User: The target is a fibronectin type-III domain-containing protein from Geobacteraceae.

Target sequence: MNAPLSLPTLVNLNVLMSLNPAEALTMKDNVVSALTNHPFFKDIPLGPLEEAGNNLQETLSHTSAGNYAMIPQRDQHLSTVIKELTRVAFRVQLQALDENAQLRTAGLPLLERRTRVPKAHRGPVQQLQGLEVTNLETPGEVLINADSQEAAFGYQFQYTRRDPNLQEDWIDEAPGPHRGCKKIIVRGLDPLNRYSFRGRAIGDDGPGPWSAPVTIPVT

Starting minibinder: MLSKEDVEEFIDEQVELLSEEDKKKYEKFKKEIMSKEEIEDYDDGEGEYSNPAQNLLVRFLVFVRKLKK

Expert: All structures and outcomes here are computed predictions, with no experimental confirmation.

User: With Asp41→Pro, does the binder become less sticky toward the target?

Expert: Yes, it is predicted to be less sticky. The binder's loop aspartate rests against target Pro8, whereas proline finds no steady partner. The binder shifts, and its Lys36 loses target Phe153 and Asp204, perhaps because proline restricts the loop. The starting design remains the template.

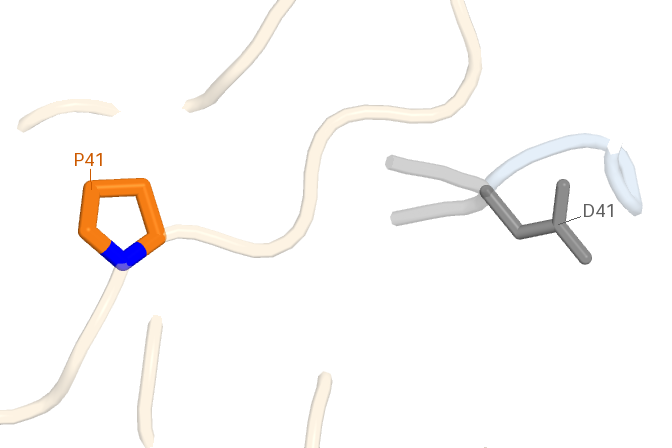
Asp41→Pro, with the old binder overlaid on the new pose, the old side chain gray and the new orange; target residues, otherwise blue, are too distant to draw. Each close-up shows one of several predicted models, with close polar atoms joined by dashes; a bond that most other predictions lack is treated as absent in the text.

User: Are Lys36→Tyr and Gln54→Ile likely to strengthen binding?

Expert: No, they are predicted to be neutral, so the template stays. The binder's loop loses its salt bridge to target Asp204, and Ile54 in helix 3 cannot reproduce glutamine's hydrogen bonds to the backbone of target Val11 and Leu13. New contacts in a shifted pose may compensate.

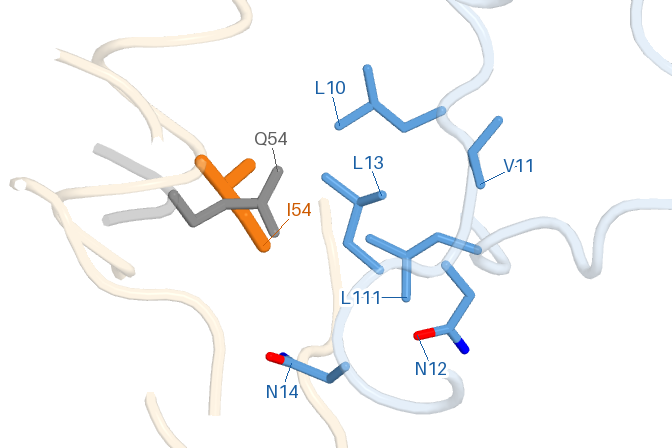
Gln54→Ile beside target Leu10, Val11, Leu13 and Leu111.

User: Do Glu9→Leu, Tyr42→Glu and Arg59→Met leave binding intact?

Expert: No, they impair predicted binding. Loop position 42 loses target Pro8 and Leu10, nonpolar neighbors that probably suit a ring better than a charge. Position 59 in helix 3 loses a hydrogen bond to target Pro175's backbone, and position 9 in helix 1 stops grazing target Lys83. Their individual effects are unresolved.

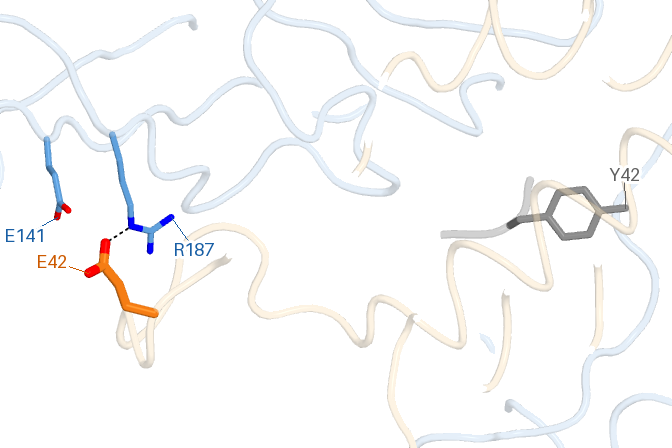
Tyr42→Glu with target Glu141 and Arg187, the old binder overlaid on the new pose.

User: Would swapping the template for the Asp6→Gln, Phe60→Tyr candidate improve our hit?

Expert: No, the predicted change is lateral. Gln6 in helix 1 still touches target Lys83 but gives up the salt bridge, while either aromatic ring at binder position 60 meets target Leu94.

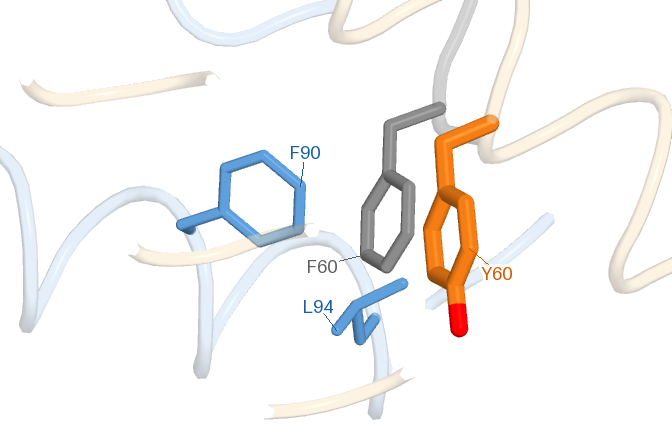
Phe60→Tyr beside target Phe90 and Leu94.

User: Phe10→Leu with Asp41→Gln: keep or toss, binding-wise?

Expert: Keep; predicted binding improves, making this the template. Leu10 in helix 1 retains target Arg87 and Phe90, while loop position 41 moves from target Pro8 to Leu7. Binder Glu13 also gains a salt bridge to target Arg91, which may help, but neither replacement earns the credit alone.

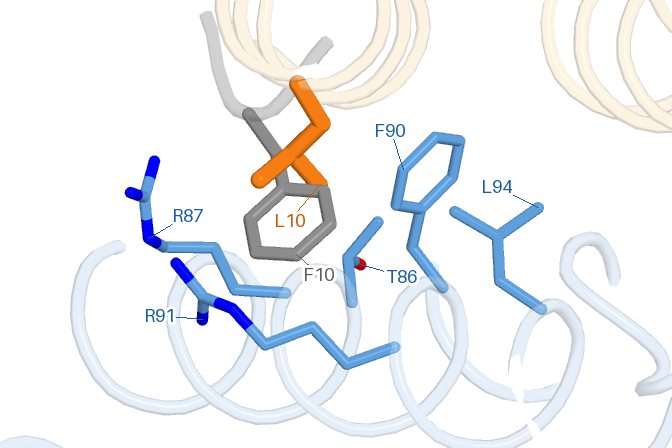
Phe10→Leu beside target Thr86, Arg87, Phe90 and Arg91.

User: Might Gln14→Thr, Glu40→Lys and Glu48→Gln make it bind more poorly?

Expert: Yes, poorer binding is expected. The shorter Thr14 in helix 1 keeps target Phe90 but loses Leu94. In the loop, position 40 stops brushing target Lys119, and position 48 loses its hydrogen bond to target Ser148. The pose shifts, and the bridge to target Arg91 disappears.

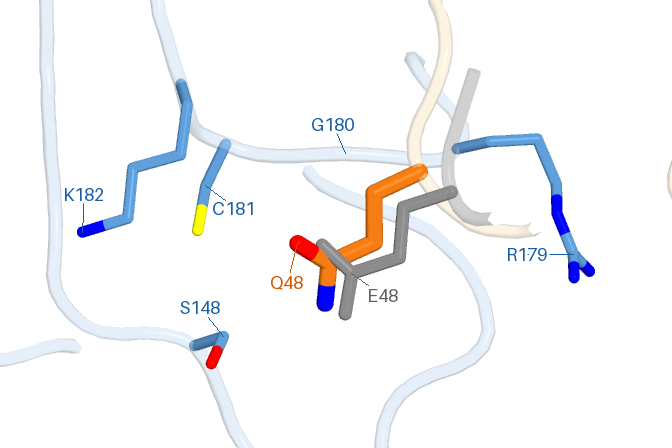
Glu48→Gln with target Ser148, Arg179 and Gly180.

User: With Glu9→Ser, Lys30→Arg and Tyr42→Asn, does the binder become less sticky?

Expert: Yes, far less sticky in the prediction. Serine cannot preserve the salt bridge from binder Glu9 to target Arg87. Position 30 in helix 2 and position 42 lose only glancing contacts, so the missing charge and a shifted pose may matter more.

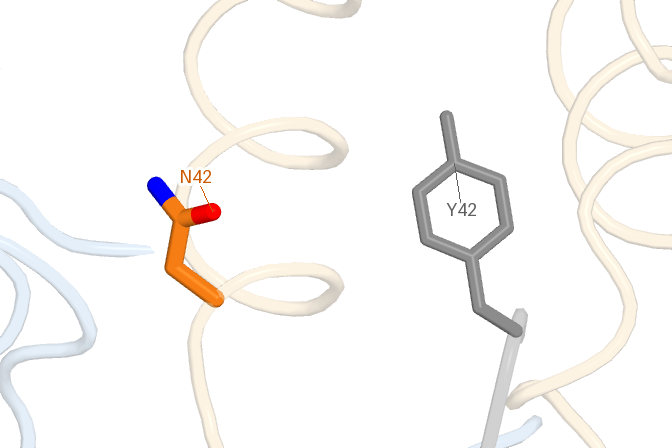
Tyr42→Asn, the old binder overlaid on the new pose, with no target residue near enough to draw.

User: Is Leu2→Phe likely to strengthen binding?

Expert: No, it is expected to be neutral. Near the binder's N-terminus, phenylalanine reaches target Met17 and Thr86, where leucine has no steady contact. Losses elsewhere, including binder Asp43's salt bridge to target Arg179, may offset that. The template keeps leucine.

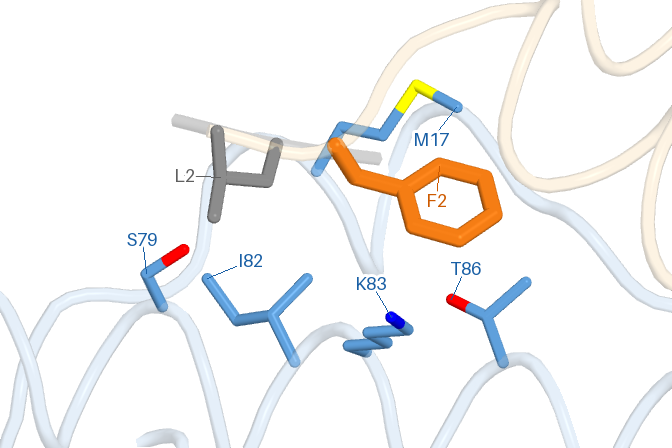
Leu2→Phe beside target Met17, Ile82, Lys83 and Thr86.

User: Does Gln14→Leu leave binding intact?

Expert: Yes, and predicted binding improves, so this becomes the template. Glutamine lies against target Phe90 and Leu94, leucine against Phe90 and Arg91. A nonpolar side chain plausibly suits the aromatic ring and arginine's hydrocarbon stem. The binder also resettles, bringing its Met1 to target Met17 and its Leu2 and Glu9 to target Lys83.

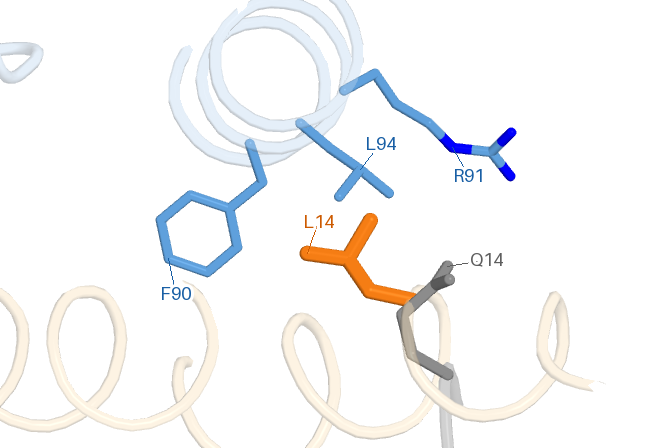
Gln14→Leu beside target Phe90, Arg91 and Leu94.

User: Would adopting Gly45→Glu improve our hit?

Expert: No, it is computed to be a lateral move, and the template stays. The loop glycine only skims target Arg116, while glutamate forms a salt bridge with target Arg114. The contacts do not explain why this brings no gain.

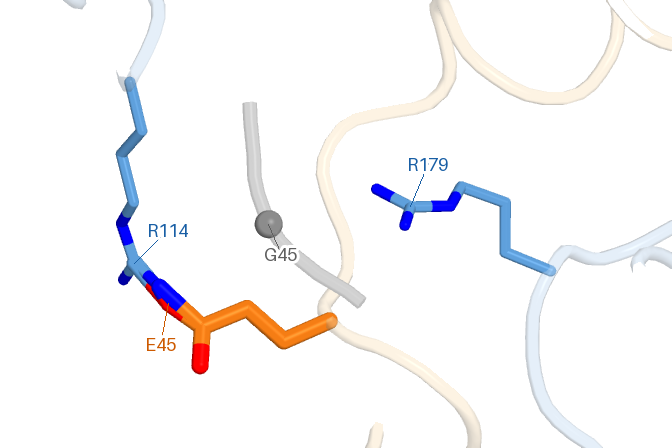
Gly45→Glu with target Arg114 and Arg179, the old binder overlaid on the new pose.

User: Glu13→Lys, Asn51→Gln and Arg59→Asp: keep or toss?

Expert: Toss; predicted binding worsens sharply. In the template, Glu13 in helix 1 pairs with target Arg87, loop Asn51 hydrogen-bonds to target Asn14, and Arg59 grazes target Pro175. The candidate cannot be placed reliably, so its contacts are unknown, and repulsion between the new lysine and target Arg87 is only a possibility.

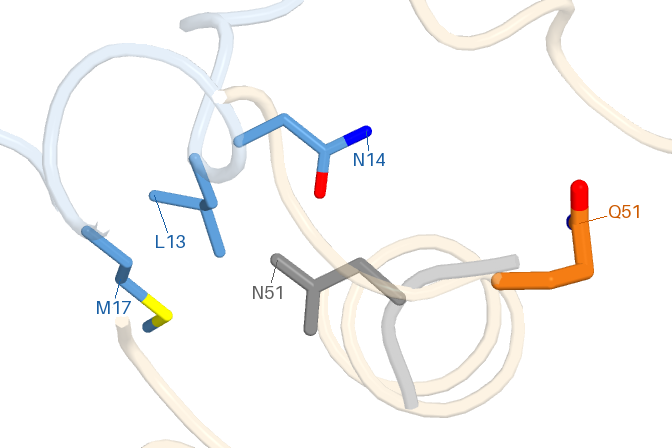
Asn51→Gln with target Leu13, Asn14 and Met17, the candidate overlaid on the template's pose.

User: Might the Ile39→Leu, Leu57→Asn, Arg65→Ala candidate bind more poorly?

Expert: Yes, poorer binding is expected. Loop position 39 keeps target Arg179 and adds Phe153. In helix 3, Asn57 gains a hydrogen bond to target Gln93 but puts a polar group against target Leu13 and Phe90, while Ala65 forfeits the salt bridge to target Asp98. Either helix replacement could be costly.

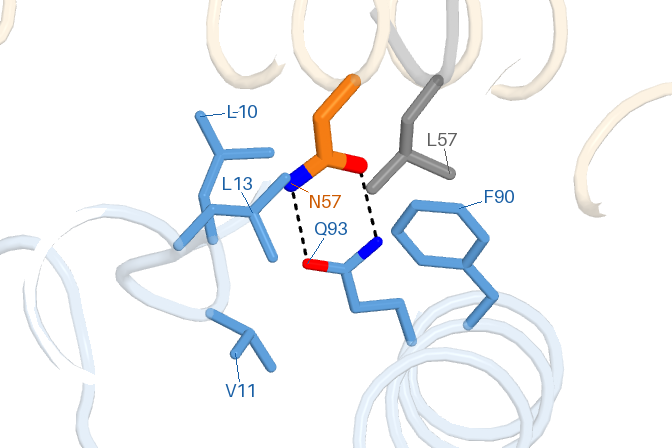
Leu57→Asn beside target Leu13, Phe90 and Gln93.

User: With Asp6→Arg, does the binder become less sticky?

Expert: Yes, it is predicted to be much less sticky. Arginine trades the salt bridge with target Lys83 for a hydrogen bond to target Ser79, and binder Glu9 loses its own bridge to that lysine. Since neutral glutamine is tolerated here in an earlier paired candidate, the positive charge is the likelier problem.

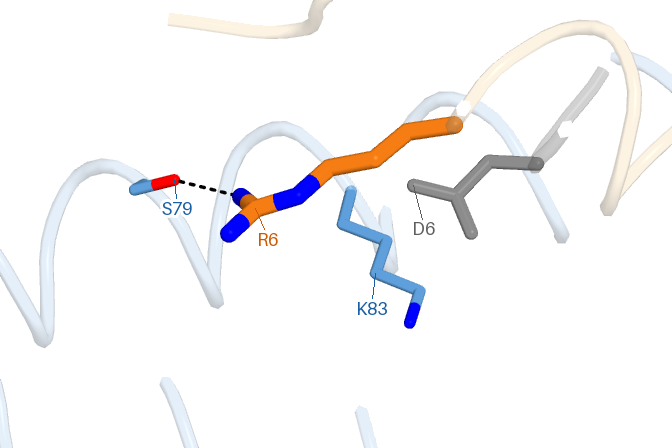
Asp6→Arg beside target Ser79 and Lys83.

User: Are Val7→Ala, Ile39→Leu and Glu40→Ala likely to strengthen binding?

Expert: No, the prediction is neutral, leaving the template unchanged. Ala7 in helix 1 retains only a trace of valine's contact with target Phe90. In the loop, position 39 moves from target Arg179 to Pro177 and His178, and position 40 remains peripheral.

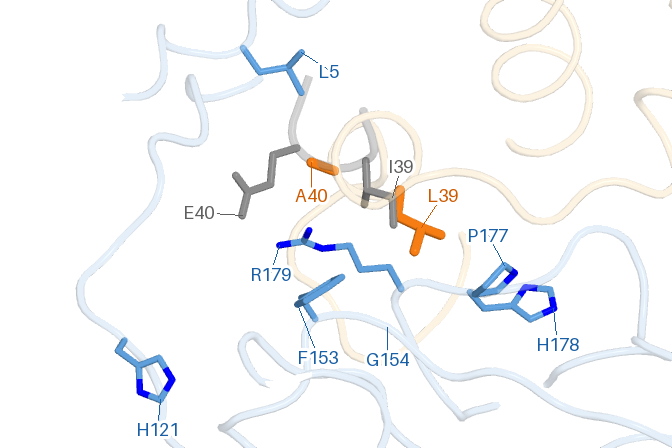
Ile39→Leu and Glu40→Ala with target Phe153, Pro177, His178 and Arg179.

User: Do Leu2→Val and Glu40→Tyr leave binding intact?

Expert: No, they severely impair predicted binding. In this template, Leu2 nestles among target Met17, Ile82, Lys83 and Thr86, and the shorter valine misses Thr86. Position 40 merely exchanges a light touch on target Leu7 for one on Leu5. The pose shifts and binder Met1 and Lys36 lose contacts, which may help explain so large a drop.

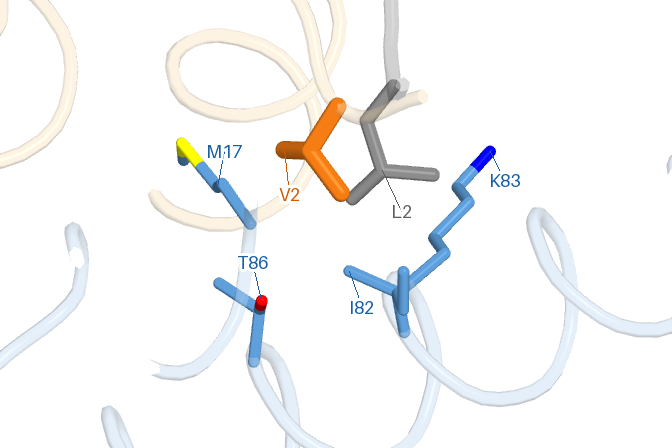
Leu2→Val with target Met17, Ile82, Lys83 and Thr86, the old binder overlaid on the new pose.

User: Would swapping the template for the Leu10→Phe, Ile11→Phe, Glu48→Tyr candidate improve our hit?

Expert: Yes, an improvement is predicted, and it becomes the template. In helix 1, Phe10 keeps target Lys83, Thr86, Arg87 and Phe90, and Phe11 keeps target Phe90; the larger rings may cover this surface more fully. As the pose shifts, loop position 48 leaves target His178 for Val117, forming a backbone-to-backbone hydrogen bond that does not itself require tyrosine. No single replacement can be credited.

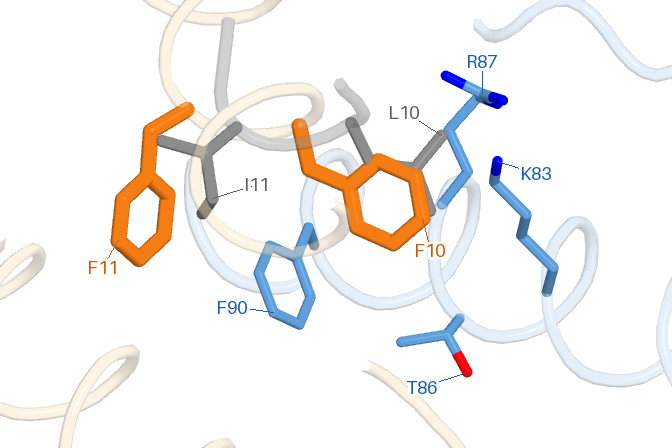
Leu10→Phe and Ile11→Phe beside target Lys83, Thr86, Arg87 and Phe90.

User: Which design is best overall?

Expert: That latest template, predicted to bind far better than the start, with a confidently modelled interface. It carries Ile11→Phe, Gln14→Leu, Asp41→Gln and Glu48→Tyr, with position 10 back to phenylalanine.

Final sequence: MLSKEDVEEFFDELVELLSEEDKKKYEKFKKEIMSKEEIEQYDDGEGYYSNPAQNLLVRFLVFVRKLKK

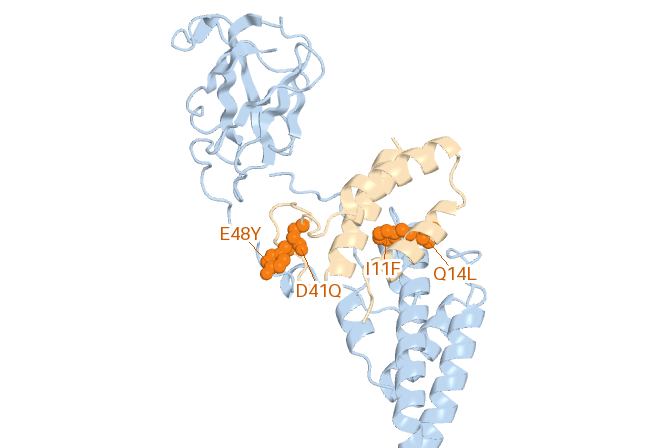
The final complex, with the target pale blue, the binder pale orange and side chains that differ from the start as orange spheres.

User: What does this target want from a binder?

Expert: The predictions favor nonpolar coverage around target Phe90, Leu94 and Leu97, supplied by binder Phe10, Phe11, Leu14, Leu57, Leu61 and Val64. Only Leu14's benefit is shown in isolation. Alongside these, they favor acidic side chains at binder positions 6, 9 and 13, facing target Lys83, Arg87 and Arg91, and a leucine-sized group at binder position 2.

The final model also pairs binder Asp43, Asp44 and Glu46 with target Lys119, Arg116 and Arg113, and binder Arg65 and Lys68 with target Asp98. Binder Asn51 and Gln54 add hydrogen bonds, though Gln54 appears replaceable in the starting design.

The clearest thing to avoid is a positive charge at binder position 6. Less directly, since these come in combined replacements, the predictions disfavor removing the acids at 9 and 13, shortening Leu2 or Arg65, replacing Tyr42 with a smaller polar residue, and making position 57 polar.